# Shaping a helical minibinder to a proline-rich face of cytochrome c

The target is cytochrome c from Xanthomonadaceae, a member of a family of heme proteins best known for carrying electrons. The binder is a minibinder of 76 residues. Every structure and outcome described here is computed by a structure prediction model, and none has been tested at the bench.

Target sequence: MPPVRALLMPASLLFLAACQPAGPRAVASLPPASTSATGGDLLARGEYLVRIAGCNDCHTPGYAESGGKVDKAGWLVGSPMGFHGPWGTTYASNLRLRMQQLTEAQWLEYSANLRTRPIMPDFAVRDMSEEDRRAIYRFVHALGAAGQPAPEALPPGRTPPPPYFGMVLPAPPSPPAAAQ

Starting design: MTFQELLEMYGITTAEQMEEFIKAFREAHSGKDFESYEKKIRKLAAAVLEADDESEREIAVSGFFSALFIFSSRGQ

The site on the target combines an aromatic and apolar patch (F83, W87, I119, F123, F165, M167), a charged edge (R115, D122, R126) and a proline-rich stretch from L169 to P173. In the starting model, binder helix 1 places F3 against W87, P118 and I119, and Y10 along the proline-rich stretch. Helix 2 adds F21, A24 and F25 around P170. Helix 4 supplies E58, which pairs with R115 and R126, and then F65, F69 and S73 near M167 and F165. The starting design is the first reference; each step below is compared with the reference of the moment.

## Step 1: F69L and S73N

Both replacements lie on helix 4 of the binder, F69L in the apolar patch and S73N beside the target's F165. Together they bring a large predicted gain, and the pair becomes the reference. The old F69 touches F83, W87, I119, F165 and M167; the smaller L69 gives up F83 and W87, keeps the other three and reaches G166. N73 stays against F165, and its side chain adds a hydrogen bond to the backbone of G166. That extra polar contact may contribute, but the two replacements are not separated here.

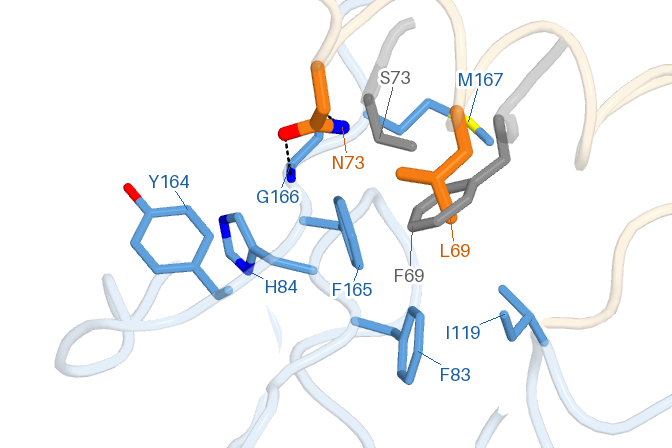
Close-up of F69L and S73N, with the old side chains in gray, the new ones in orange and the target's F83, I119, F165, G166 and M167 in blue. In every panel, a dashed line is a polar contact in that particular model; the description keeps to bonds found in a majority of the models.

## Step 2: F3Y, Y10F and L68A

Two replacements on helix 1, F3Y and Y10F, join L68A on helix 4. The trio is far less likely to bind, by the model, and the reference stands. F3 rests on W87, P118 and I119, whereas Y3 sits on R117 and P118 and hydrogen-bonds to the backbone of M120. F10 keeps L169, P170 and P172 but loses P173 and the hydrogen bond to the backbone of P170, as expected of a ring without a hydroxyl. A68 loses a faint contact with L169. The whole pose also shifts, so the loss cannot be assigned to one position.

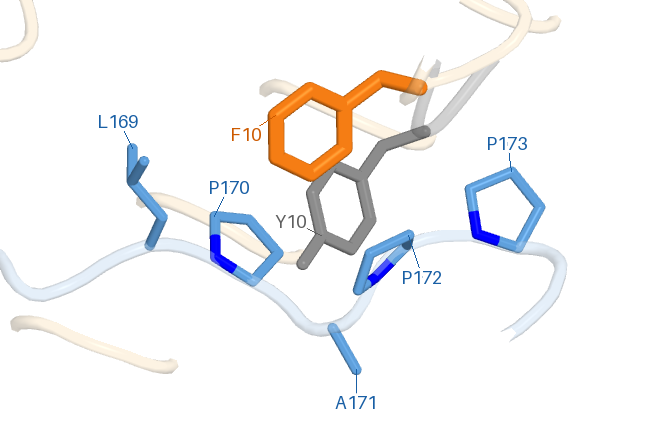
Close-up of Y10F beside the target's L169, P170, A171, P172 and P173.

## Step 3: L6M and E58K

L6M is on helix 1, and E58K reverses a charge on helix 4. The result is a large predicted loss, so the reference is unchanged. M6 exchanges the target's L169 for W87 while keeping P86. E58 forms salt bridges with R115 and R126, at the price of lying near the acidic D122; K58 retains only its packing against F123 and now sits close to R126, a like charge. Losing those salt bridges is a plausible main cause, though L6M changes at the same time.

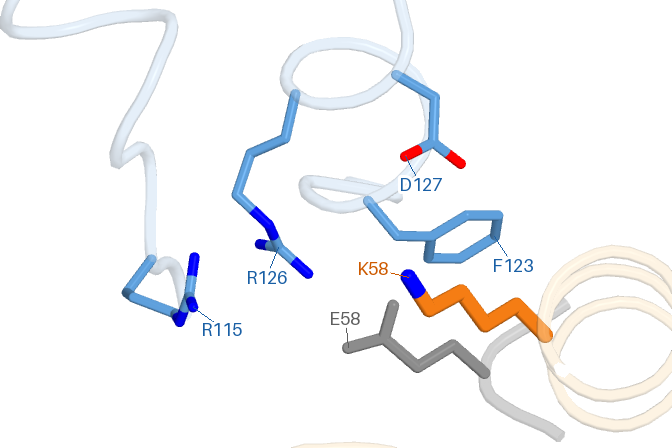
Close-up of E58K among the target's R115, F123, R126 and D127.

## Step 4: F3M

This single replacement on helix 1 puts a flexible, non-aromatic side chain where F3 meets W87, P118 and I119. The model predicts a large loss, and the reference stays in place. M3 still packs against P118 and I119 but no longer against W87. Because nothing else is edited, the loss belongs to this position, and the missing contact between two aromatic side chains is a likely reason. Elsewhere, binder L69 also comes away from G166.

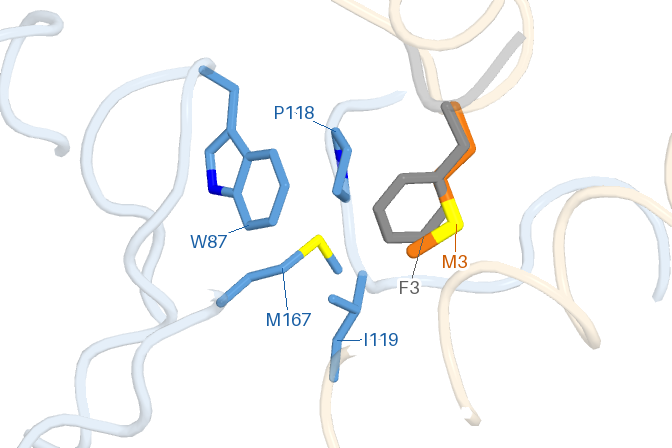
Close-up of F3M with the target's W87, P118, I119 and M167.

## Step 5: M1K and Y10M

M1K falls in the loop at the start of the binder, and Y10M on helix 1. This pair, too, is predicted to be far worse than the reference, which is kept. In the reference, M1 covers P86 and W87, while Y10 lies along L169, P170, P172 and P173 and hydrogen-bonds to the backbone of P170. The model does not settle on a placement for the variant, so its new contacts cannot be read. Methionine cannot replace the tyrosine's hydroxyl, and lysine brings a charge to an apolar spot; either could matter.

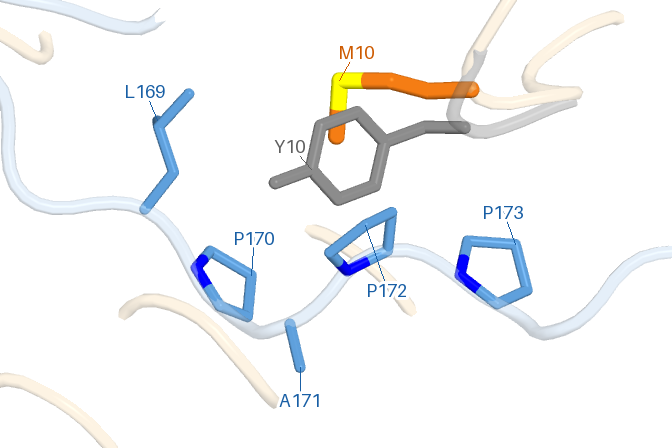
Close-up of Y10M, laid onto the earlier design's pose, near the target's L169, P170, A171, P172 and P173.

## Step 6: A24K, F65E and L68M

A24K is on helix 2; F65E and L68M are on helix 4. The combination suffers a large predicted loss and is not carried forward. Before the change, A24 packs against P170, F65 against M167, and L68 only grazes the target's L169. The variant has no reliable placement, so there are no new contacts to compare. Two of the three replacements put charge on apolar contacts, which probably costs binding, but their shares remain unknown.

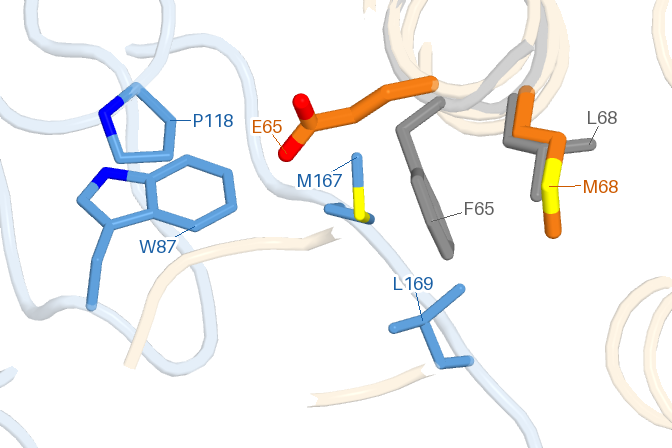
Close-up of F65E and L68M, laid onto the earlier design's pose, near the target's W87, P118, M167 and L169.

## Step 7: I70E

I70E changes one residue on helix 4 that has no steady contact with the target. It earns a plain predicted gain, and the design with E70 becomes the reference. E70 now lies against the target's L13, outside the main site. An acidic side chain beside a leucine is not an obvious source of affinity, so the contacts do not explain the gain.

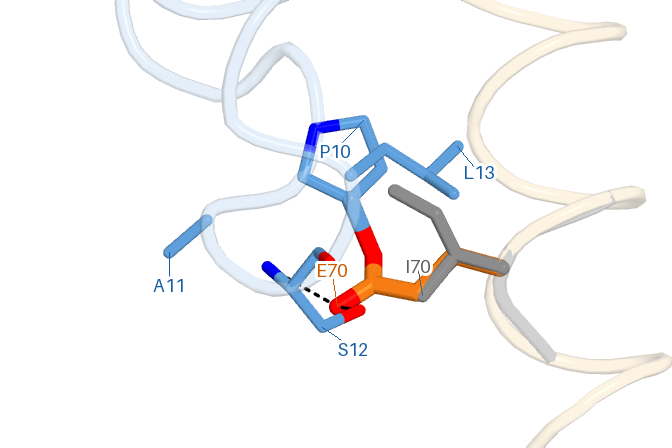
Close-up of I70E, with the old binder laid onto the new pose, near the target's P10, A11, S12 and L13.

## Step 8: F65V and E70Q

Both replacements are on helix 4: F65V shortens an apolar side chain, and E70Q removes a negative charge. By the model, the variant is far less likely to bind, and the reference remains. F65 had packed against M167, and E70 against L13. Again no dependable placement emerges. Valine is much smaller than phenylalanine and may cover M167 poorly, but the effect of E70Q cannot be told apart from it.

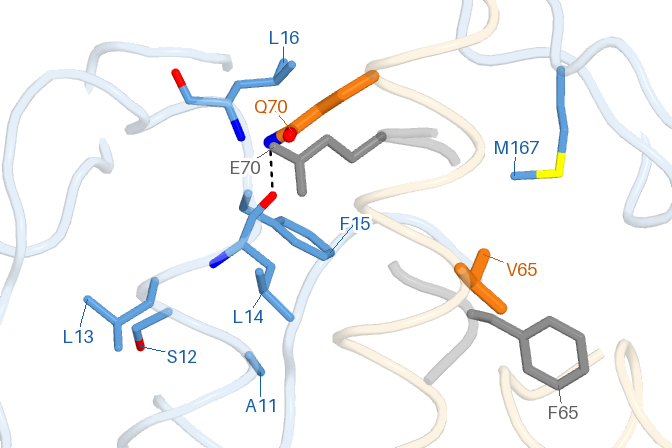
Close-up of F65V and E70Q near the target's A11, S12, L13, L14, F15, L16 and M167.

## Step 9: G63F

G63F places a large aromatic side chain on helix 4, at a position without steady target contact. The prediction barely moves, and the reference is kept. F63 finds no steady contact either, which fits the flat outcome. The one recorded difference is elsewhere, where binder F3 no longer touches M167.

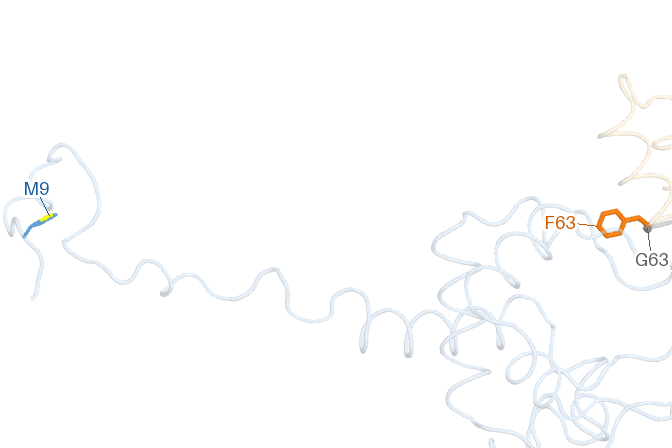
Close-up of G63F, with the target's own M9 drawn nearby.

## Step 10: L6I, S66M and L68I

L6I is on helix 1, while S66M and L68I are on helix 4. The three together give a plain predicted gain and form the new reference. I6 keeps P86 and trades L169 for W87. M66 gains packing against I119, where S66 had no steady contact, and I68 packs against M167, where L68 only brushed L169. On helix 2, F21 gains L169, A28 gains P170, and F25 gives up L169. The added apolar contact from helix 4 is a reasonable explanation, but no single replacement is isolated.

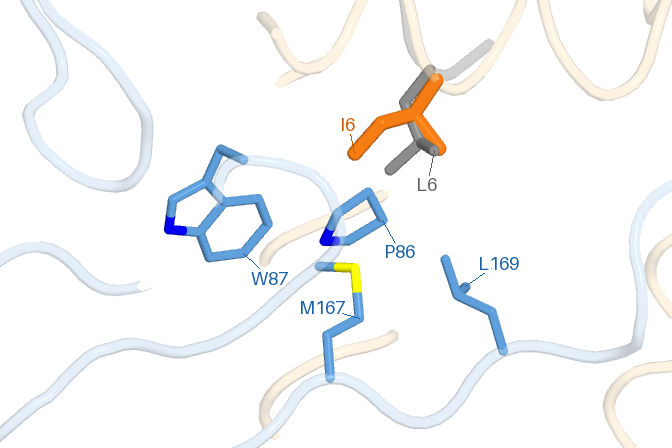
Close-up of L6I near the target's P86, W87, M167 and L169.

## Step 11: F21Y, A24I and A28S

All three replacements are on helix 2, which faces P170. They bring a large predicted loss, and the reference holds. F21 packs against L169 and P170, and the two alanines against P170. The model gives no trustworthy placement for the variant. The bulkier I24 may crowd a surface that alanine fits closely, although the hydroxyls added at positions 21 and 28 could equally be involved.

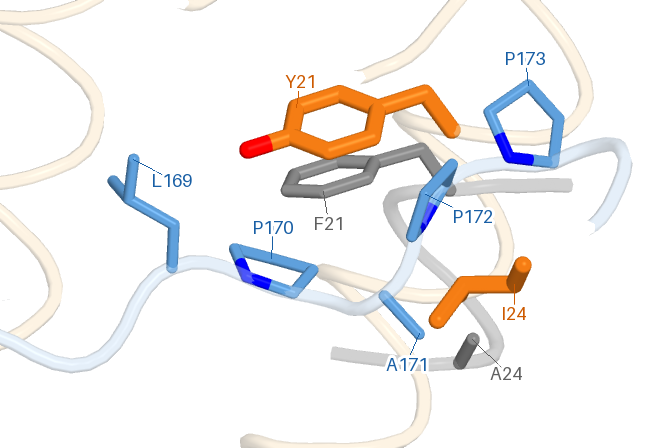
Close-up of F21Y and A24I beside the target's L169, P170, A171, P172 and P173.

## Step 12: M9Q, S62H and L69F

M9Q is on helix 1, with S62H and L69F on helix 4. The outcome is level with the reference, which stays. Q9 loses a slight touch on P172 and P173, H62 adds P121 to the existing contact with F123, and F69 regains F83 and W87 while keeping F165, G166 and M167. Leucine and phenylalanine are both apolar, so position 69 may accept either in this setting.

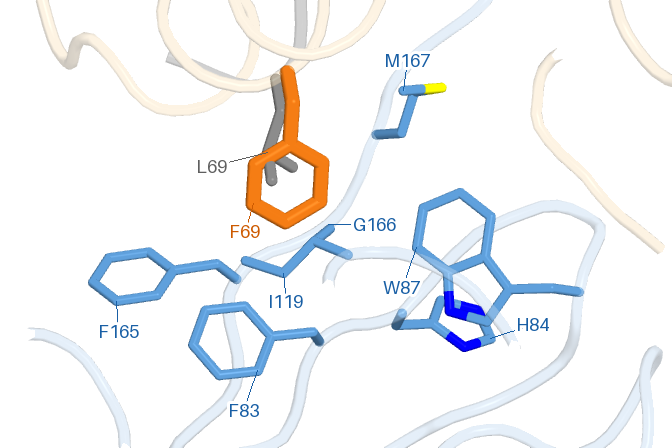
Close-up of L69F among the target's F83, H84, W87, I119, F165, G166 and M167.

## Step 13: M9Q and G75P

M9Q returns on helix 1, now with G75P in the loop near the end of the binder. There is no clear predicted change, and the reference is retained. Q9 packs against P172, where M9 makes only marginal contact with P172 and P173. Position 75 has no steady contact before or after. The contacts involved are few, which suits the small effect.

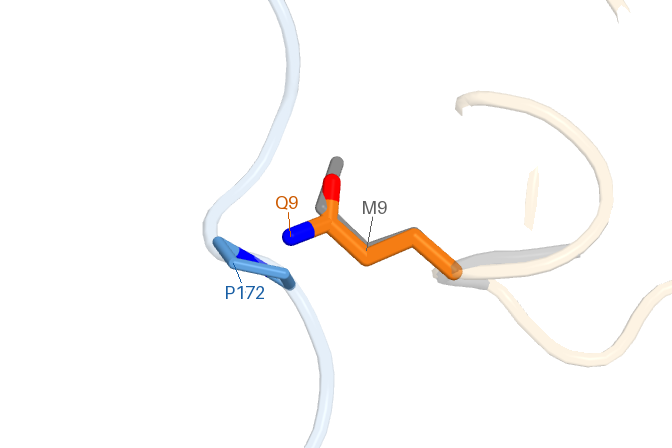
Close-up of M9Q, with the old binder laid onto the new pose, near the target's P172.

## Step 14: T2S and S62H

T2S is in the first loop, and S62H is again on helix 4. The pair scarcely alters the prediction, so the reference continues. S2 grazes P118 just as T2 does. H62 packs against P121 and F123, and its side chain hydrogen-bonds to the backbone of I119. Those additional contacts bring no visible benefit, and the contacts alone do not say why.

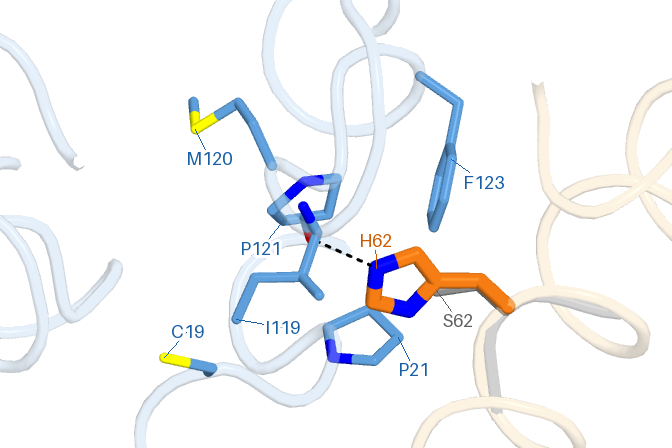
Close-up of S62H, with the old binder laid onto the new pose, near the target's I119, M120, P121 and F123.

## Step 15: E20A

E20A removes a charged side chain from helix 2. It leaves the prediction about where it was, and the reference is not replaced. Neither E20 nor A20 has a steady contact with the target, which is consistent with the result.

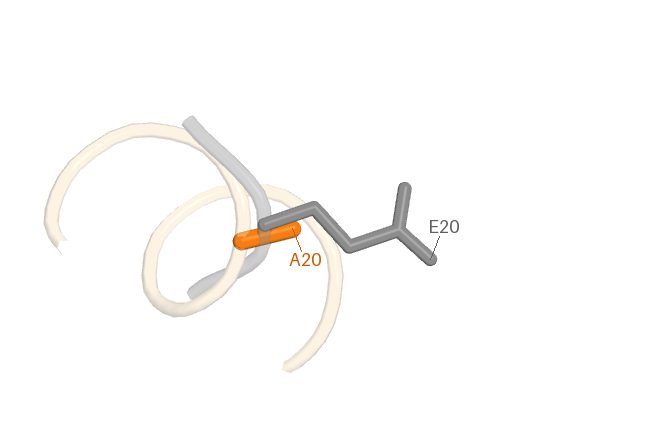
Close-up of E20A, where no target residue is close enough to be drawn.

## The final design

The best design is the reference set in step 10. It differs from the start by L6I, S66M, L68I, F69L, I70E and S73N, and is predicted to be far more likely to bind than the starting design.

Final design: MTFQEILEMYGITTAEQMEEFIKAFREAHSGKDFESYEKKIRKLAAAVLEADDESEREIAVSGFFMAILEFSNRGQ

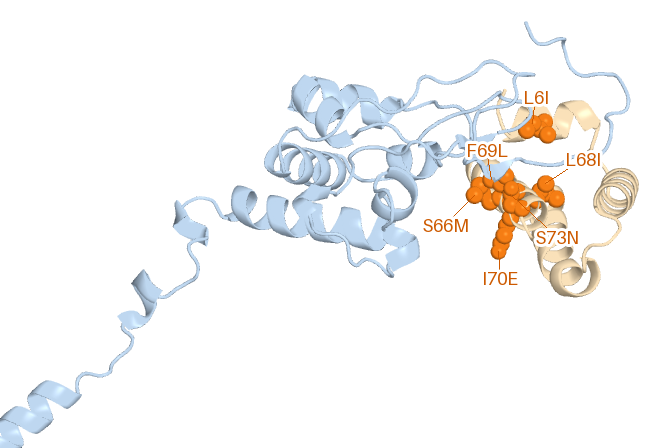
The whole final complex, with the target in pale blue, the binder in pale orange and the side chains that differ from the start as orange spheres.

## What this target wants from a binder

The predictions favor an aromatic anchor at position 3, against W87, P118 and I119. Phenylalanine is the best choice tried: methionine alone brings a large loss, and tyrosine fares badly in company. At position 10 they favor tyrosine, which covers the proline-rich stretch and hydrogen-bonds to the backbone of P170; phenylalanine and methionine appear only in losing combinations.

Near R115 and R126, an acidic side chain at position 58 looks valuable and a basic one risky, though lysine was tried only alongside L6M. Helix 2 seems to need small alanines at positions 24 and 28 and phenylalanine at 21 to meet P170, but the evidence against other choices comes from combined replacements.

Around M167, the predictions favor phenylalanine at position 65 and apolar side chains at 68 and 69, with leucine or phenylalanine plausible at 69. Isoleucine at 6 and 68 and methionine at 66 belong to a winning trio, and asparagine at 73 to a winning pair, so their separate worth is open. Glutamate at 70 helps when introduced alone, for reasons the contacts leave unclear.

Positions 9, 20, 62, 63 and 75 tolerate the replacements tried, so they offer freedom more than gain. F25, H29, I59 and S72 also touch the target but were never varied, so their importance is untested. Above all, the predictions favor keeping the aromatic anchors and the acidic partner for the arginines, and avoiding charge where the binder meets apolar surface.